# Minibinder variants against FixJ

The target was the bacterial transcriptional regulatory protein FixJ.

Target sequence: MNNKQTVYIIDDDEGIRDGLSMLFESIGQQSQSFKSGNAFLDAYNEKMTGCLVLDIRMPKMSGLEVQRKLKQLNCTMPIIFITGHGDIPMAVEAMRLGAIDFIRKPFNEQVLLDRINEALVLDEKQHATKSNEHKEKSKVDSLSTREREVFERVTDGSMNKVIAADLGISERTVEVHRSHVMEKLEARTLAQLVRIKIMYEQLA

Starting binder sequence: PTPSEELNLRLAALQAKFRSGEIDEEQVFEQLVEIRRWALRNGISSEDFALRFAAHLPERAGEERARRAR

Predicted complex (target, then binder):
């Protein structure tokens, strides 16, 4: 278990919260419990890392509503739902929204720990990817108007001659802008530029 | 086959079992969870999974179950 990450427990059942907190404490995994979806959302901030263990059926705000709100907040932390009998339609919708796993109550502790470990690995990967994407996005945003126009056309596969004609500038000027784009994006190859473009479009 | 092609095959097979009555709604759910975990391990994004899931989910069967559960 990763001590840099927190397992967030959202369940209105005190027995579940206490049992899970004791389990995570026993293995040195940092956790924090919440008695409602609103309590968790009030505490949520974008710097949180880890995963959620989320009860699907809760009073006032269901686990599905929590998931929807977190998606609107661009939260990438994986969600593992804890479900009871009769929750199938809600669980199907949660899966549609990107939940990674479901565990039936009563649950086997080793199965839960295995699923948590998988979720924490995924969270670490997604967090690293998101951080890298932000850095790359900032570099693209730093391009001048002309550099941006050249970047978009080079990554669409246009040859310098076509770009020059399209923008009403010389091929020599296109080469200068292309060089500046490569420098600002810290790219050495066209393939690297194309990957940056694809990432940038995914963020839009 | 690619992971995405394999996902389609798995979802189609699951749908067929449910339509034929071979498995009930709870069994569909259990098998769908396993398919989701497999998809995750094979790098299929949540968005891609959701699109393919929607293409194979029988609306009438799911809606009837939800209606009865209400």
């Amino acid at each position: 278990m990763n001590n840099k990450q927190t397992v967030y427990i959202i369940d209105d059942d005190e027995g579940i919260r206490d049992g899970l907190s004791m389990l995570f404490e026993s293995i040195g995994q940092q956790s924090q419990s919440f008695k409602s979806g609103n309590a968790f959302l009030d505490a949520y901030n974008e710097k949180m890392t880890g995963c959620l263990v989320l009860d699907i059926r809760m009073p006032k705000m269901s686990g599905l509503e929590v998931q929807r709100k977190l998606k609107q907040l661009n939260c990438t932390m994986p969600i593992i739902f804890i479900t009871g009998h009769g929750d199938i339609p809600m669980a199907v919708e949660a899966m549609r929204l990107g939940a990674i796993d479901f565990i039936r109550k009563p649950f086997n502790e080793q199965v839960l720990l295995d699923r948590i470990n998988e979720a924490l690995v995924l969270d670490e990967k997604q967090h690293a990817t998101k951080s890298n994407e932000h850095k790359e996005k900032s570099k693209v945003d730093s391009l001048s108007t002309r550099e941006r126009e050249v970047f978009e056309r080079v990554t669409d596969g246009s040859m310098n001659k076509v770009i020059a004609a399209d923008l009403g500038i010389s091929e020599r000027t296109v080469e200068v802008h292309r060089s500046h784009v490569m420098e600002k994006l810290e790219a050495r190859t066209l393939a690297q530029l194309v990957r940056i473009k694809i990432m940038y479009e995914q963020l839009a | 086959p690619t992971p995405s092609e394999e996902l389609n095959l798995r979802l189609a097979a699951l749908q067929a079992k449910f339509r034929s009555g071979e498995i009930d709604e709870e069994q569909v759910f259990e098998q769908l969870v396993e398919i989701r975990r497999w998809a995750l391990r094979n790098g299929i994004s949540s968005e891609d999974f959701a699109l393919r899931f929607a293409a194979h989910l029988p609306e009438r069967a799911g809606e009837e179950r939800a209606r009865r559960a209400r």

Every structure and effect described here came from computer predictions, not from measurements.

## Candidate 1

The binder received valine in place of Arg37, a helix 2 residue that formed salt bridges with target Asp101 and Glu118 and lay against the like-charged Arg115. Predicted binding was weaker, and the starting design remained the current lead. The variant could not be placed reliably on the target, perhaps because valine cannot pair with those acidic residues.

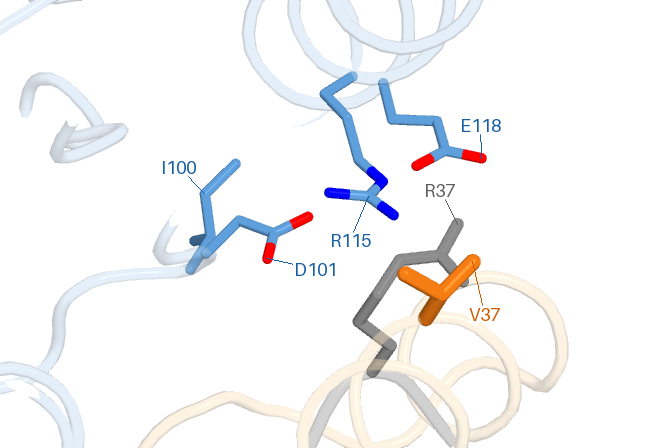
Valine in place of Arg37 near target Asp101, Arg115 and Glu118, with the old side chain gray, the new one orange and target residues blue. The close-ups each come from a single predicted structure, whose polar contacts are dashed; the text follows the consensus of the predictions, so the two can differ.

## Candidate 2

Tyrosine went in place of Leu32, which rested against target Met95 from helix 2. Predicted binding was about the same, and leucine stayed. In a different pose, the tyrosine touched Met95 and hydrogen-bonded to target Asp101, apparently with no net benefit.

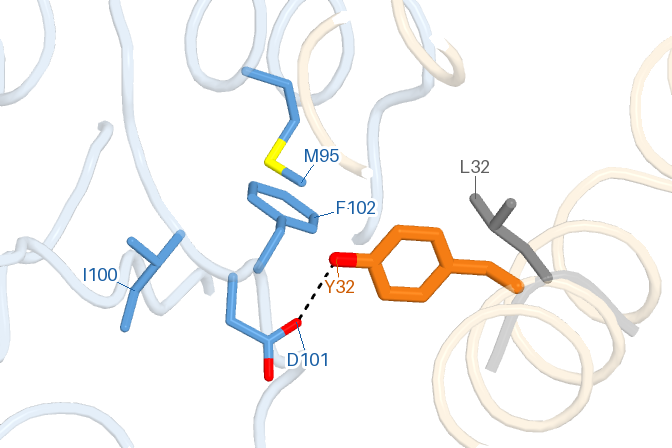
Tyrosine in place of Leu32 near target Met95 and Asp101, with the old binder laid onto the new pose.

## Candidate 3

This candidate had phenylalanine in place of Arg36, a helix 2 residue that touched target Met95 and hydrogen-bonded to the backbone of Ala99. A large predicted gain made it the current lead.

The ring settled among target Met95, Ala99, Ile100 and Phe102, a nonpolar patch that probably suited it better than a charged side chain. As the pose shifted, binder Val28 reached target Ile88, and binder Phe29 exchanged target Phe102 for Gly86 and Asp87. Binder Arg37 lost its bridge to target Glu118, and binder Phe53 left target Arg96.

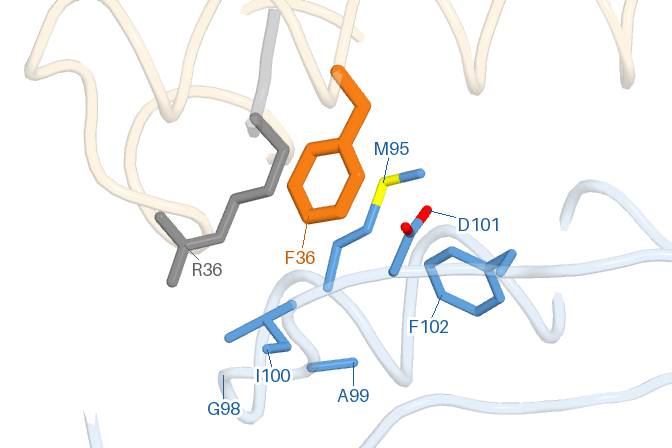
Phenylalanine in place of Arg36, with target Met95, Ala99, Ile100 and Phe102.

## Candidate 4

In helix 4, alanine was put in place of Arg65, which had no lasting contact with the target. The prediction hardly moved, and the mutation was dropped. Alanine made no stable contact either, suggesting that this position lay outside the interface.

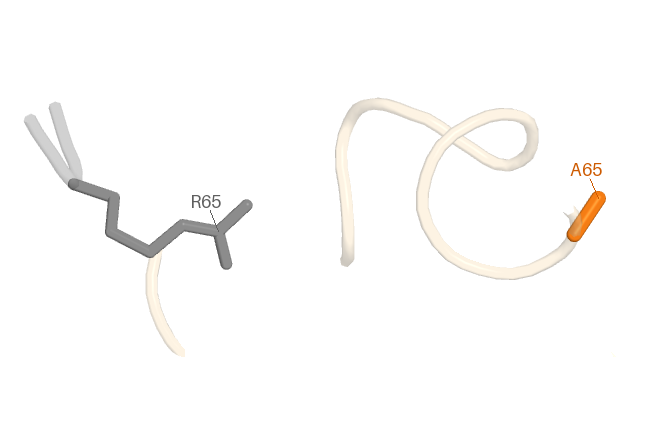
Alanine in place of Arg65, with the old binder laid onto the new pose and no target residue close enough to draw.

## Candidate 5

Phenylalanine was tried in place of Arg67, another helix 4 residue without a regular target partner. Predicted binding was essentially unchanged, so arginine stayed. The ring also found no partner, and presumably had no target surface to bury itself against.

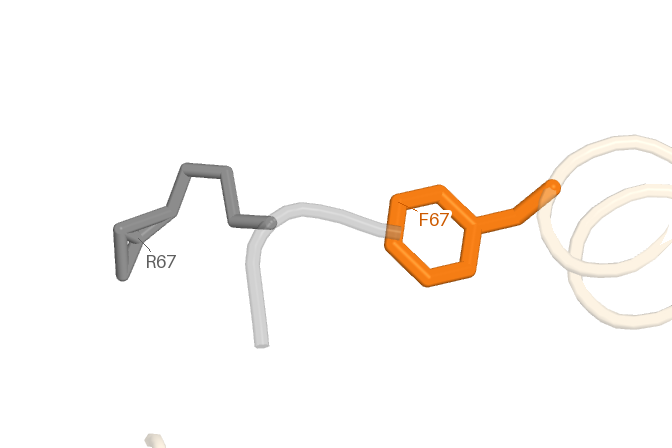
Phenylalanine in place of Arg67, with the old binder overlaid on the new pose and no target residue nearby.

## Candidate 6

The same unengaged position took tryptophan in place of Arg67. There was neither a predicted gain nor a loss, and the current lead stood. The larger ring only grazed target Ile88, probably too lightly to matter.

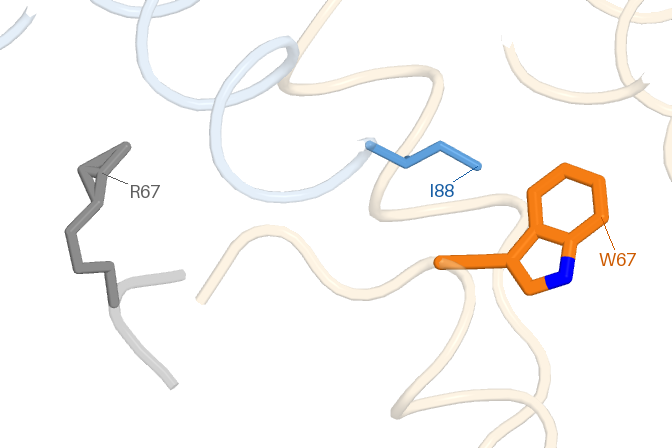
Tryptophan in place of Arg67 near target Ile88, with the old binder overlaid on the new pose.

## Candidate 7

Two mutations came together: aspartate in place of Glu47 in helix 3 and lysine in place of Glu64 in helix 4. Glu47 had brushed target Met95 and Arg96, while Glu64 had no consistent contact. The pair was predicted to impair binding and was discarded. The new residues behaved much like the old ones, so the contacts did not explain the loss.

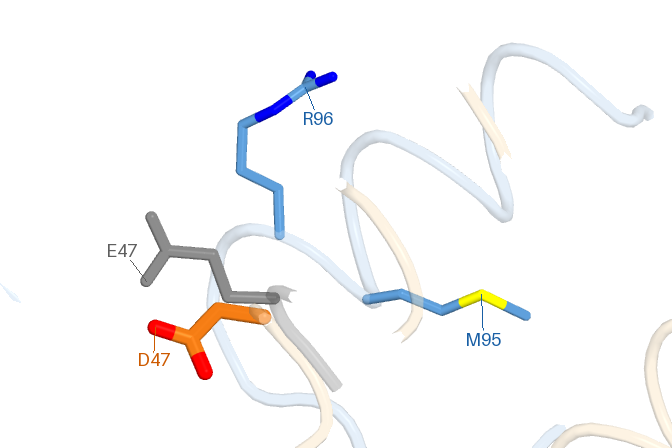
Aspartate in place of Glu47, with target Met95 and Arg96.

## Candidate 8

Aspartate in place of Glu26 was combined with tyrosine in place of Ala50. Glu26, in helix 2, had formed a salt bridge with target Arg104, and Ala50, in helix 3, had touched target Met95 and Arg96. Predicted binding was far weaker, and neither mutation was kept.

Asp26 hydrogen-bonded to target His85 instead, and Tyr50 lay against target Val92 and Arg96. Binder Ser46 and Phe29 lost some packing, and the Arg68 residues of the two chains came close. The missing salt bridge, the added bulk or both may have been responsible.

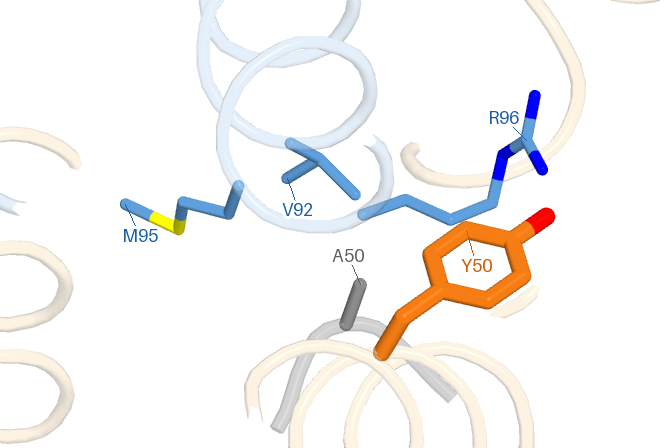
Tyrosine in place of Ala50, with target Val92, Met95 and Arg96.

## Candidate 9

Helix 3 received methionine in place of Phe53, whose ring touched target Ile88 and Val92. The result was a predicted loss, so phenylalanine stayed. Methionine reached the same residues, although its flexible chain may have covered them less well than a rigid ring.

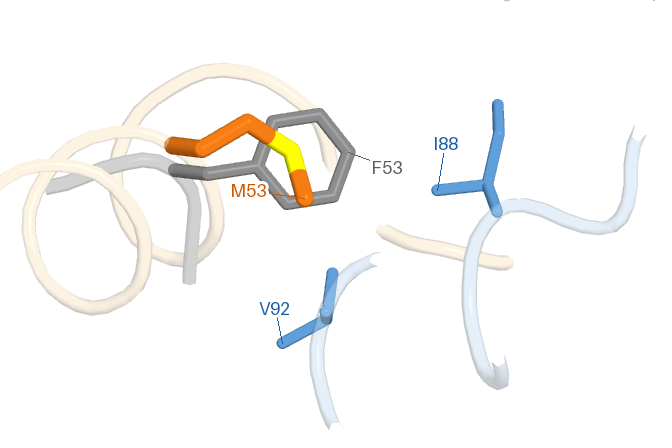
Methionine in place of Phe53, with target Ile88 and Val92.

## Candidate 10

Tryptophan went in place of Phe49, a helix 3 neighbor of target Met95. This was predicted to impair binding severely and was not carried forward. Tryptophan still touched Met95, but binder Ser46 lost its packing and hydrogen bond there, and binder Phe29 left target Gly86. The larger ring probably crowded the interface.

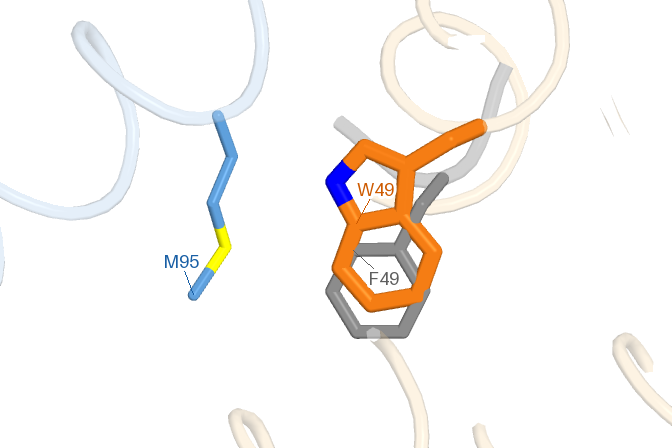
Tryptophan in place of Phe49, with target Met95.

## Candidate 11

Glutamine was put in place of Arg41, which bridged from helix 2 to target Glu118 while lying near target Arg115. Predicted binding held level, and arginine was retained. Glutamine made no lasting contact, so losing an attraction and a repulsion together may have roughly balanced out.

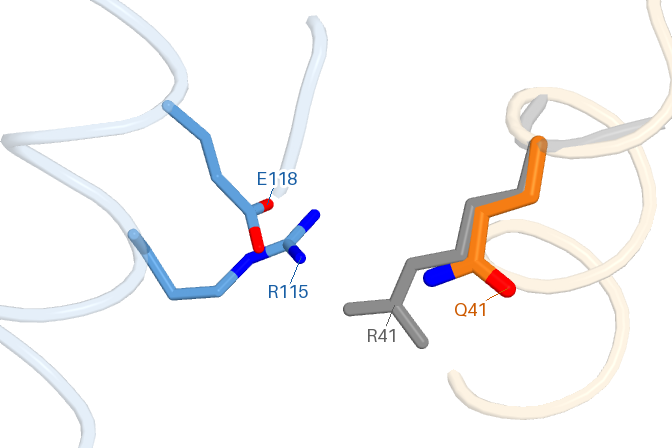
Glutamine in place of Arg41, with target Arg115 and Glu118.

## Candidate 12

This candidate carried alanine in place of Leu40 and lysine in place of Glu47. Leu40, in helix 2, had rested on target Ile100, while Glu47 skimmed target Met95 and Arg96. A predicted loss left the current lead unchanged.

Ala40 no longer reached the target, Lys47 remained marginal, and binder Phe36 lost contact with target Ala99. Reduced nonpolar packing was a plausible cause, but the charge reversal near Arg96 could also have contributed.

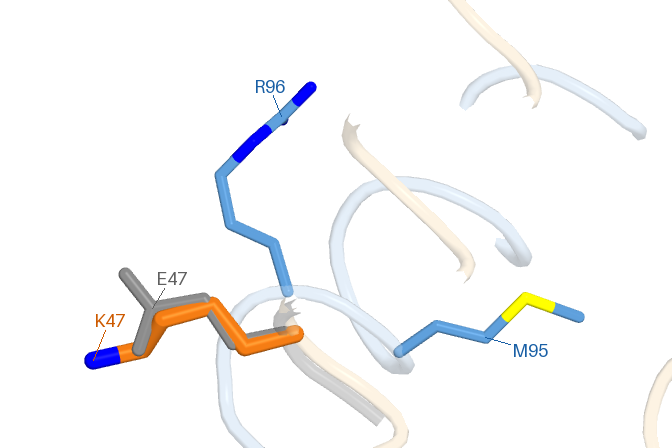
Lysine in place of Glu47, with target Met95 and Arg96.

## Candidate 13

Aspartate in place of Glu30 accompanied glycine in place of Ser46. Glu30, in helix 2, had paired with target Arg104. Ser46, in helix 3, had touched target Met95 and Gly98 and hydrogen-bonded to the Met95 backbone. Predicted binding was stronger, and both mutations entered the current lead.

Asp30 kept the salt bridge, Gly46 only brushed target Met95 and Arg96, and binder Ala50 lost contact with Met95. These sparser contacts did not explain the gain, and neither mutation could be credited alone.

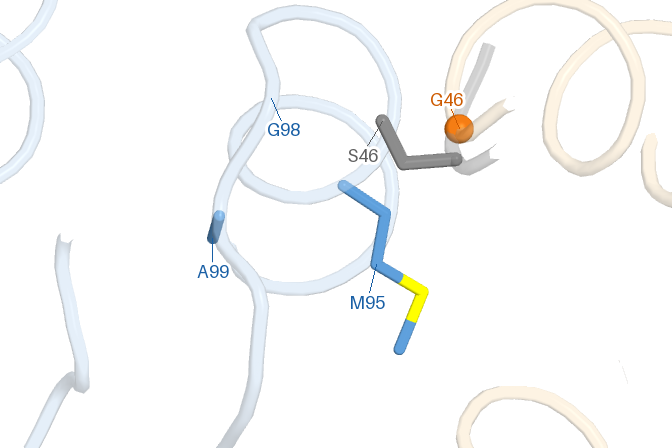
Glycine in place of Ser46, with target Met95, Gly98 and Ala99.

## Candidate 14

Leucine went in place of Phe29, and aspartate in place of Gly46. Phe29, in helix 2, had nestled among target Thr83, Gly86, Asp87, Ile88 and Ala91, whereas Gly46 grazed target Met95 and Arg96. The predicted loss was large, and both mutations were dropped. No dependable arrangement of the complex emerged. Removing a well-surrounded ring may have been costly, though the new charge at position 46 could not be excluded as a cause.

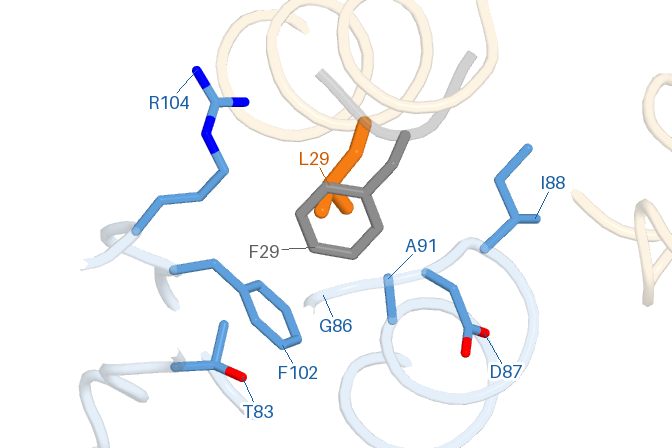
Leucine in place of Phe29, with target Thr83, Gly86, Asp87, Ile88 and Ala91.

## Candidate 15

A binder loop took valine in place of Arg60, which had no persistent target contact. The mutation was predicted to improve binding and joined the current lead. Valine lay against target Ile88, probably extending the nonpolar cover around it. Elsewhere, binder Leu32 regained target Met95, and binder Arg41 bridged to target Glu118 again.

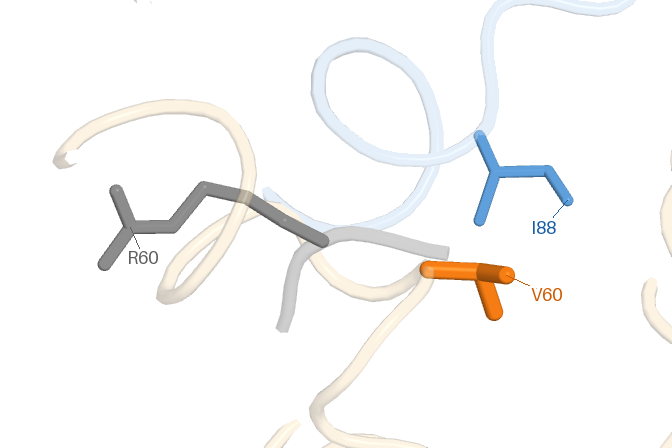
Valine in place of Arg60, with target Ile88.

## Candidate 16

Tryptophan in place of Val33 was paired with tyrosine in place of Val60. The valines had touched target Phe102 and Ile88, respectively. Predicted binding was weaker, and both valines stayed.

Trp33 reached target Ala91, Met95, Asp101 and Phe102, and Tyr60 touched target Ile88 and Pro89. However, target Phe102 lost its contact with binder Phe36 and its backbone hydrogen bond to binder Arg37. One or both larger rings may have displaced better interactions than they added.

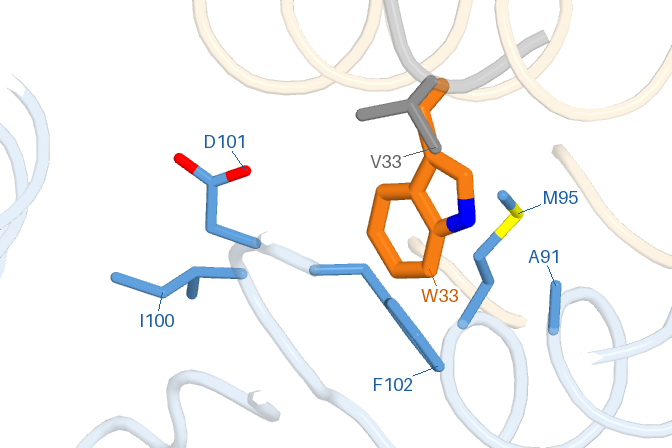
Tryptophan in place of Val33, with target Ala91, Met95, Asp101 and Phe102.

## Candidate 17

Isoleucine was tried in place of Phe49, which rested against target Met95. Predicted binding was similar, and phenylalanine was kept. Isoleucine scarcely reached Met95, while binder Ala50 gained contact with target Val92. The position seemed to tolerate a smaller side chain better than the larger tryptophan.

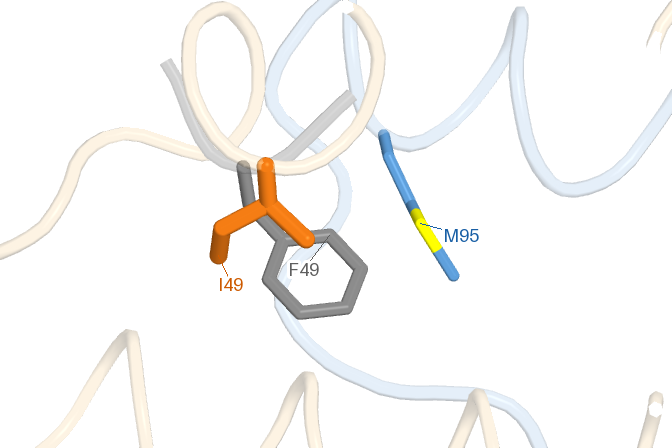
Isoleucine in place of Phe49, with target Met95.

## Final design

Candidate 15 was the best overall, with far stronger predicted binding than the start. It carried the mutations to Asp30, Phe36, Gly46 and Val60, and its interface was modelled with confidence.

Final binder sequence: PTPSEELNLRLAALQAKFRSGEIDEEQVFDQLVEIFRWALRNGISGEDFALRFAAHLPEVAGEERARRAR

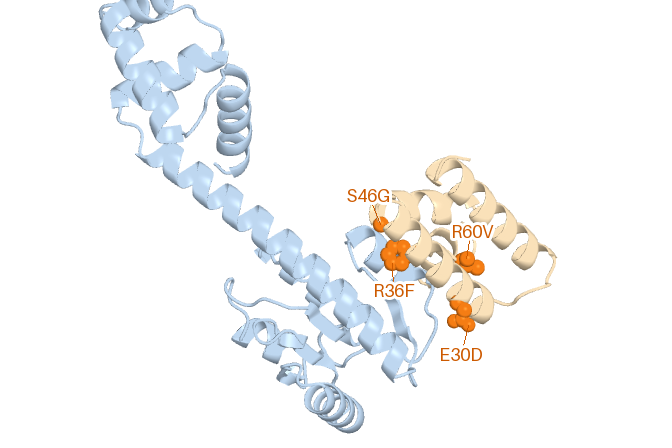
The whole final complex, with the target pale blue, the binder pale orange and side chains that differ from the start as orange spheres.

## What this target wants from a binder

The predictions favored a nonpolar face on binder helices 2 and 3. Phe36 covered the patch formed by target Met95, Ala99, Ile100 and Phe102, supported by binder Leu32, Val33, Leu40 and either phenylalanine or isoleucine at position 49. Around target Ile88, the preferred binder had aromatic rings at positions 29 and 53 and valine at loop position 60.

The favored design also paired binder Arg37 with target Asp101, and acidic binder residues 26 and 30 with target Arg104. Single mutations in helix 4 offered no predicted benefit.

The predictions argued against arginine at binder position 36, valine at 37, tryptophan at 49 and methionine at 53. Large rings at 33, 50 and 60 and smaller side chains at 26, 29 and 40 were also suspect, although each was tested only alongside another mutation.